A glutamate of the target, a Burkholderiaceae gamma-glutamylcyclotransferase, marked the site studied here, lining a pocket that received the tail of a 65-residue minibinder. All structures and binding effects described below came from prediction rather than measurement.

Target sequence: MSQVCYFAYGSNMSAARLSERLSRFGEALIERWPGIVDGYRLTFNKVSSRQDWVGFANIEAAADCRVEGTLNAMSARALDALDSIELVPLHYRRAGVLVRDGATGRLTLAVTYVANPAMVRPNLRPTRDYLDHLLAAADVLPRAYLDHVRAVECWT

Starting binder: MSRRILRAFNAFLRFLKRSYQSGKFKPKNPYRYSEEELREAWKAFGGDPKDAEEIIKLIEEGGDI

The binder's C-terminal loop lay against this glutamate, Glu86, while its first helix covered target residues including Phe25, Ser84 and Leu87 to Leu90. Each design was compared with the parent sequence, the best obtained up to that point.

## Design 1: Y31L/G63D

In this model, Y31L/G63D left the binder far worse at binding the target. Binder loop residue Tyr31 had rested against target Val47 and Arg121, while the Gly63 backbone hydrogen-bonded to target Lys46 and Ile85. The variant could not be placed reliably, and neither mutation could be blamed individually.

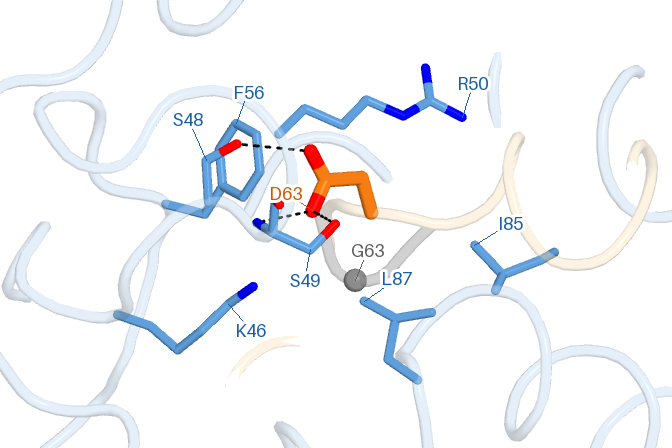
G63D near target Lys46 and Ile85, with the old residue gray, the new side chain orange and target residues blue. Here and below, any dashes link polar atoms that lie close in one sampled model; the text counts only contacts that most of the models share.

## Design 2: L13M/E61P

The predicted affinity of L13M/E61P was far below that of the parent sequence. Binder Leu13 had met target Leu87, Val88 and Leu90, whereas Glu61 made no lasting contact. No dependable pose emerged; methionine may have fitted this hydrophobic patch poorly, or proline may have distorted the third helix.

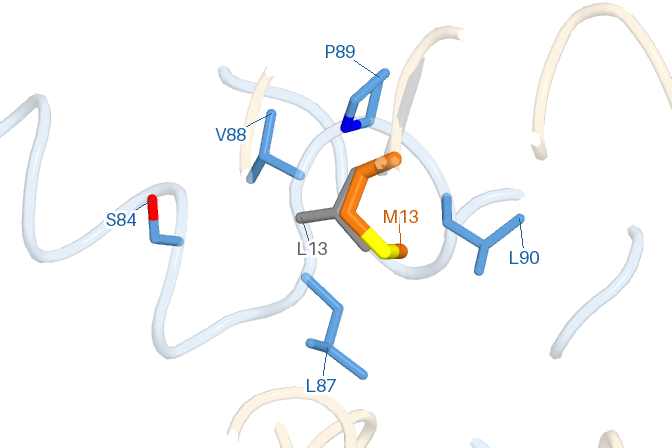
L13M overlaid on the parent pose, beside target Leu87, Val88 and Leu90.

## Design 3: R3Y/G62I

Following R3Y/G62I, the binder was expected to bind much more weakly. Binder Arg3 had sat near the like charge of target Arg77, and Gly62 had grazed target Ser49, Ile85 and Leu87. Crowding in the tail might have outweighed any relief of repulsion, but the variant's placement was too uncertain to tell.

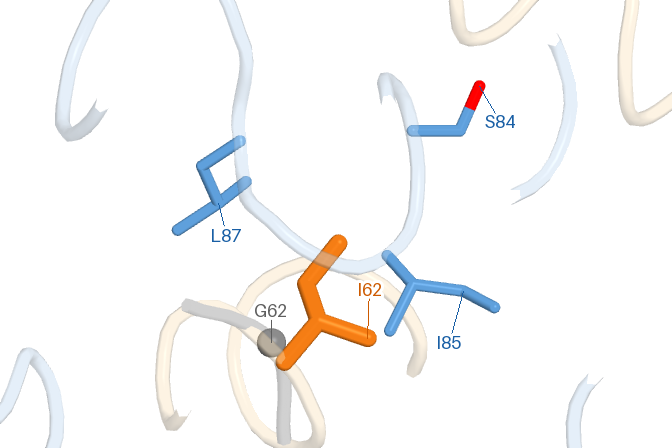
G62I beside target Ser84, Ile85 and Leu87.

## Design 4: F9L

Once F9L was introduced, the modelled interaction strengthened greatly, and this variant became the parent sequence. In the binder's first helix, Phe9 had touched target Ser84 and Leu87; leucine kept only the Ser84 contact. The backbone of binder Ile65 also gained a hydrogen bond to target Ser11, suggesting that the smaller side chain let helix and tail settle better.

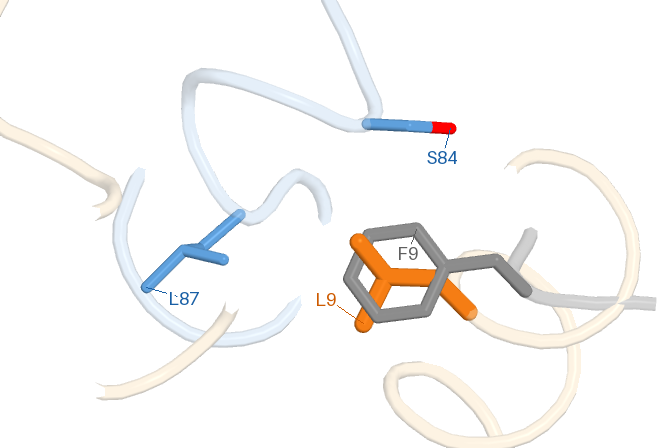
F9L beside target Ser84 and Leu87.

## Design 5: I65N

Taken alone, I65N was predicted to bind about as tightly as the parent sequence, and was not retained. The binder's terminal isoleucine had nestled among target Tyr9, Ala57, Glu86, Tyr92 and Tyr113. Asparagine still touched Tyr9 and Tyr92 and added hydrogen bonds to Tyr9 and the Ala57 backbone, which plausibly offset the lost packing.

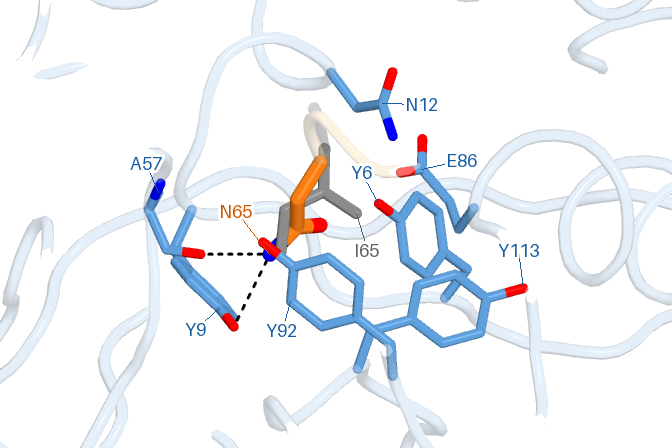
I65N among target Tyr9, Ala57, Tyr92 and Tyr113.

## Design 6: G63W

G63W appeared to make the binder far poorer at binding in the model. Binder Gly63 had held its backbone against target Lys46 and Ile85, whereas the tryptophan variant found no well-defined position. So close an approach probably left little room for a side chain.

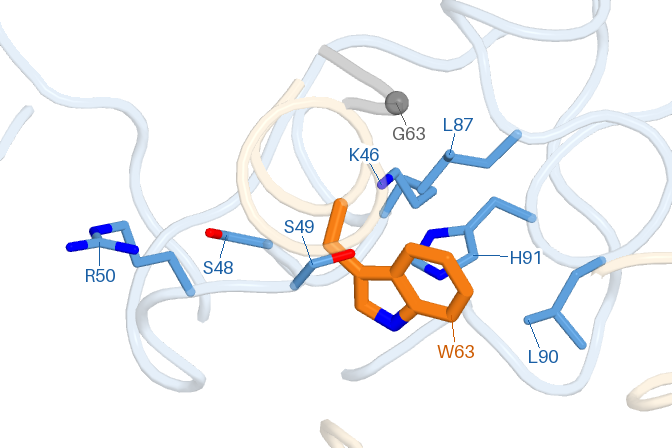
G63W overlaid on the parent pose, near target Lys46, Ser49 and Leu87.

## Design 7: G62V/D64W

The computed affinity of G62V/D64W was much lower than that of the parent sequence. Binder Asp64 had formed salt bridges with target Arg17 and Arg21, and Gly62 had only skimmed the surface. No trustworthy complex resulted, and the lost charge could not be separated from the added bulk at either position.

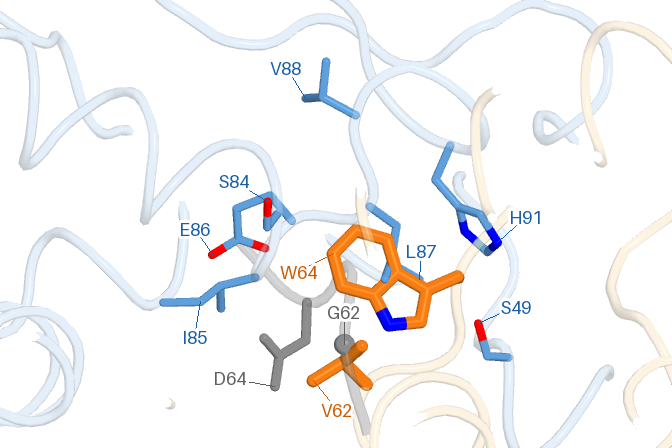
G62V/D64W overlaid on the parent pose, near target Ser49, Ile85, Glu86 and Leu87.

## Design 8: G63N

Following G63N, predicted binding was far weaker. The variant lacked a reliable pose in which to retain the backbone bonds to target Lys46 and Ile85. Since a modest polar residue fared like tryptophan, binder position 63 may have required glycine's minimal size or its unusual backbone freedom.

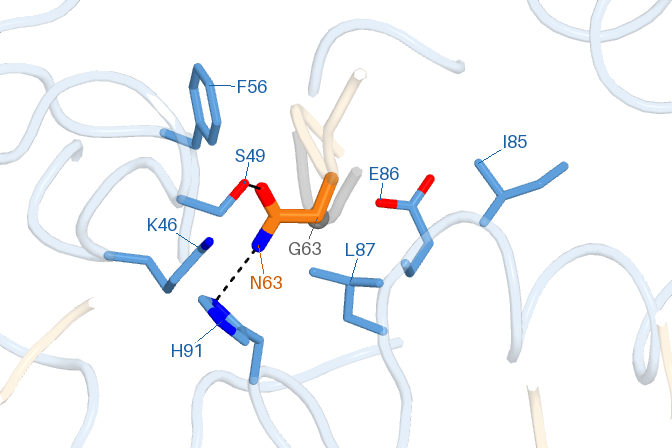
G63N near target Lys46, Phe56 and Ile85.

## Design 9: I65Y

With I65Y introduced, the modelled interaction weakened sharply. The binder's tyrosine stayed in the pocket and hydrogen-bonded to target Tyr6, Thr112 and the backbones of Phe7 and Tyr9, but lost isoleucine's backbone bond to target Asn12. Binder Asp64 also lost its bond to target Tyr130. The larger ring may have shifted the tail at a cost the new contacts could not repay.

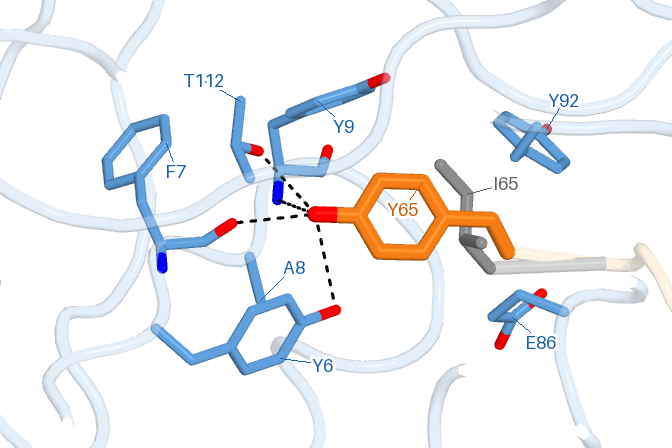
I65Y among target Tyr6, Tyr9, Tyr92 and Thr112.

## Design 10: N10Q/Y31H

The N10Q/Y31H variant was expected to bind about as tightly as the parent sequence, which was kept. Binder Asn10 had only brushed the target, whereas glutamine hydrogen-bonded to target Ser84 and the Asp80 backbone. Binder His31 preserved tyrosine's packing and bonded to the backbone of target Ala118. These polar gains perhaps merely replaced bonds to water.

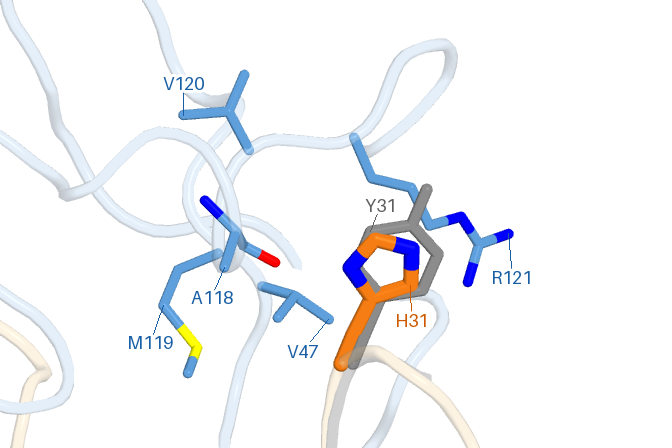
Y31H beside target Val47, Ala118 and Arg121.

## Design 11: R32D/G63F

In this model, R32D/G63F left binding far worse. Binder loop residue Arg32 had lain against target Asp52 and bonded to the Ser49 backbone; the variant could not be positioned with confidence. Aspartate might have repelled Asp52, although earlier designs suggested that losing binder Gly63 was sufficient.

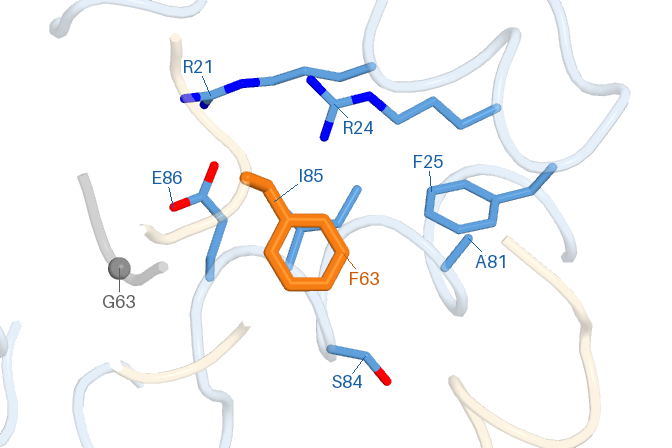
G63F overlaid on the parent pose, near target Arg21, Phe25 and Ile85.

## Design 12: L58V

The predicted affinity of L58V was lower than that of the parent sequence. Leucine and valine alike, in the binder's third helix, scarcely reached target Leu87, so local contacts did not explain the result. Binder Arg3 lost a salt bridge to target Glu27, hinting at an indirect effect, perhaps through valine's lower helix propensity.

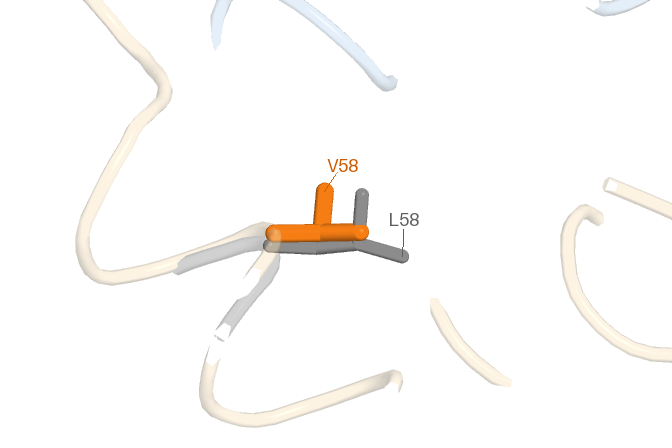
L58V, with no target residue close enough to be drawn.

## Design 13: L13V/L16F

Following L13V/L16F, the binder was predicted to bind far more weakly. Both first-helix leucines had touched target Leu90, and Leu13 also met target Leu87. The variant had no credible pose. Because both replacements were hydrophobic, shape or helix stability probably mattered, though neither mutation was tested alone.

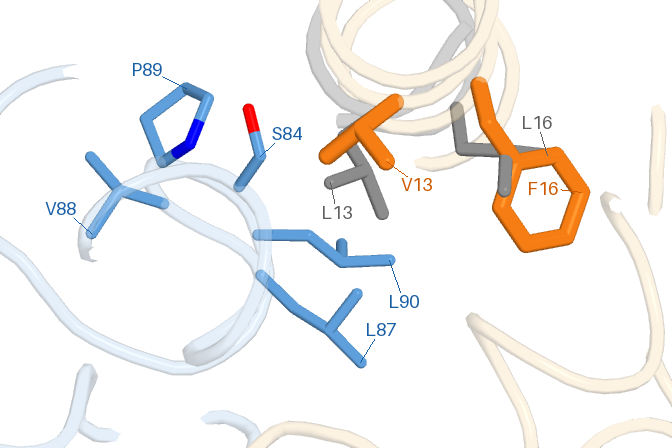
L13V/L16F beside target Leu87, Pro89 and Leu90.

## Design 14: K17Y

Once K17Y was introduced, the computed interaction persisted essentially unaltered, and the mutation was not kept. Lys17, in the binder's first helix, had leaned on target Pro89; tyrosine reached Leu90 as well. Covering more of this nonpolar loop apparently brought little benefit.

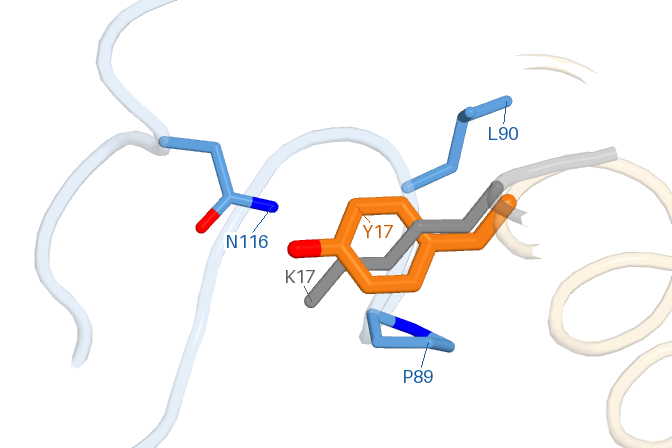
K17Y beside target Pro89, Leu90 and Asn116.

## Design 15: D64F

Taken alone, D64F was predicted to bind less tightly than the parent sequence. The binder's phenylalanine preserved the backbone bonds at this position and the contact with target Phe56, but forfeited the salt bridges to target Arg17 and Arg21. The negative charge therefore seemed useful despite the nearby target Glu86.

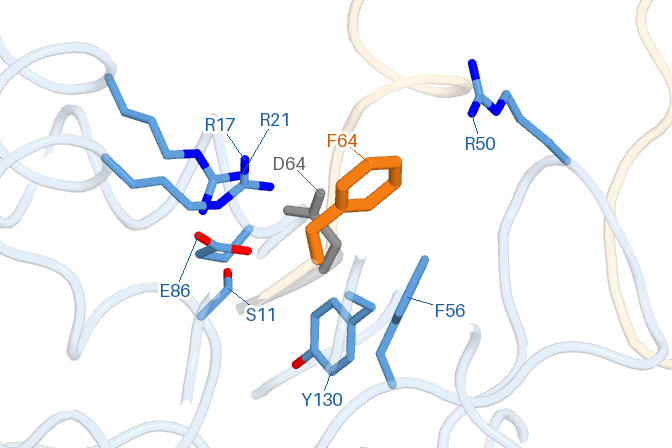
D64F among target Arg17, Arg21, Phe56 and Glu86.

## Design 16: N29H

In this model, N29H left the binder neither clearly better nor worse at binding, and was set aside. Binder loop residue Asn29 had hydrogen-bonded to target Asp52, which histidine only grazed. Binder Tyr31 moved from target Val47 and Arg121 to Leu90, Ala118 and Met119, suggesting an adaptable loop.

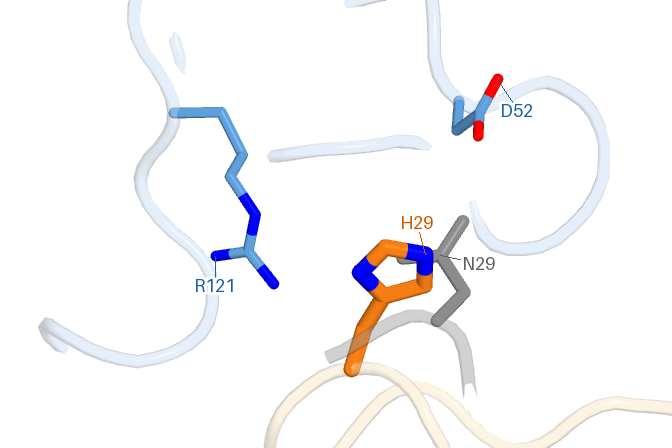
N29H beside target Asp52 and Arg121.

## Design 17: K17S/I65N

The predicted affinity of K17S/I65N exceeded that of the parent sequence, and both mutations were kept. Binder Ser17 touched target Leu90 instead of Pro89, while Asn65 again traded packing for hydrogen bonds to target Tyr9 and Ala57. As I65N alone had been neutral, the gain presumably arose from serine or from the combination; the contacts offered no clear reason.

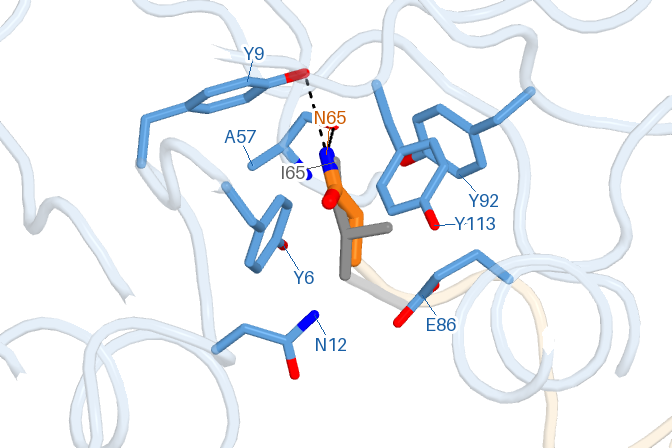
I65N among target Tyr9, Asn12, Ala57 and Tyr92.

## What the predictions favored

The best design overall carried F9L/K17S/I65N and was predicted to bind far better than the starting binder, with a confidently modelled interface.

Final sequence: MSRRILRALNAFLRFLSRSYQSGKFKPKNPYRYSEEELREAWKAFGGDPKDAEEIIKLIEEGGDN

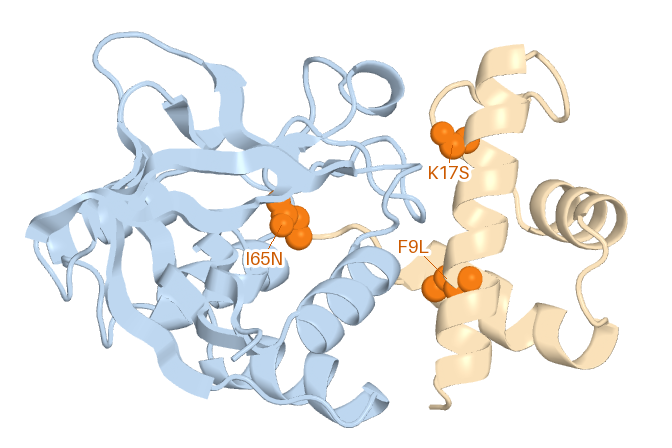
The final complex, with the target pale blue, the binder pale orange and the side chains changed by F9L/K17S/I65N as orange spheres.

The predictions favored a closely fitted binder tail. Position 63 called for glycine, its backbone bonded to target Lys46 and Ile85, and position 64 for an acidic side chain facing target Arg17 and Arg21. Position 65 accepted medium-sized isoleucine or asparagine, but not tyrosine. Keeping Gly62 also seemed prudent, although it was only changed alongside other residues.

On the binder's first helix, the predictions preferred leucine to phenylalanine at position 9, and paired mutations supported keeping Leu13 and Leu16 against the target's hydrophobic loop. Binder positions 10, 17, 29 and 31 tolerated some substitution, with serine at 17 in the best design. The changes to avoid were aromatic bulk in the tail, any tested replacement of Gly63, and valine in place of Leu58.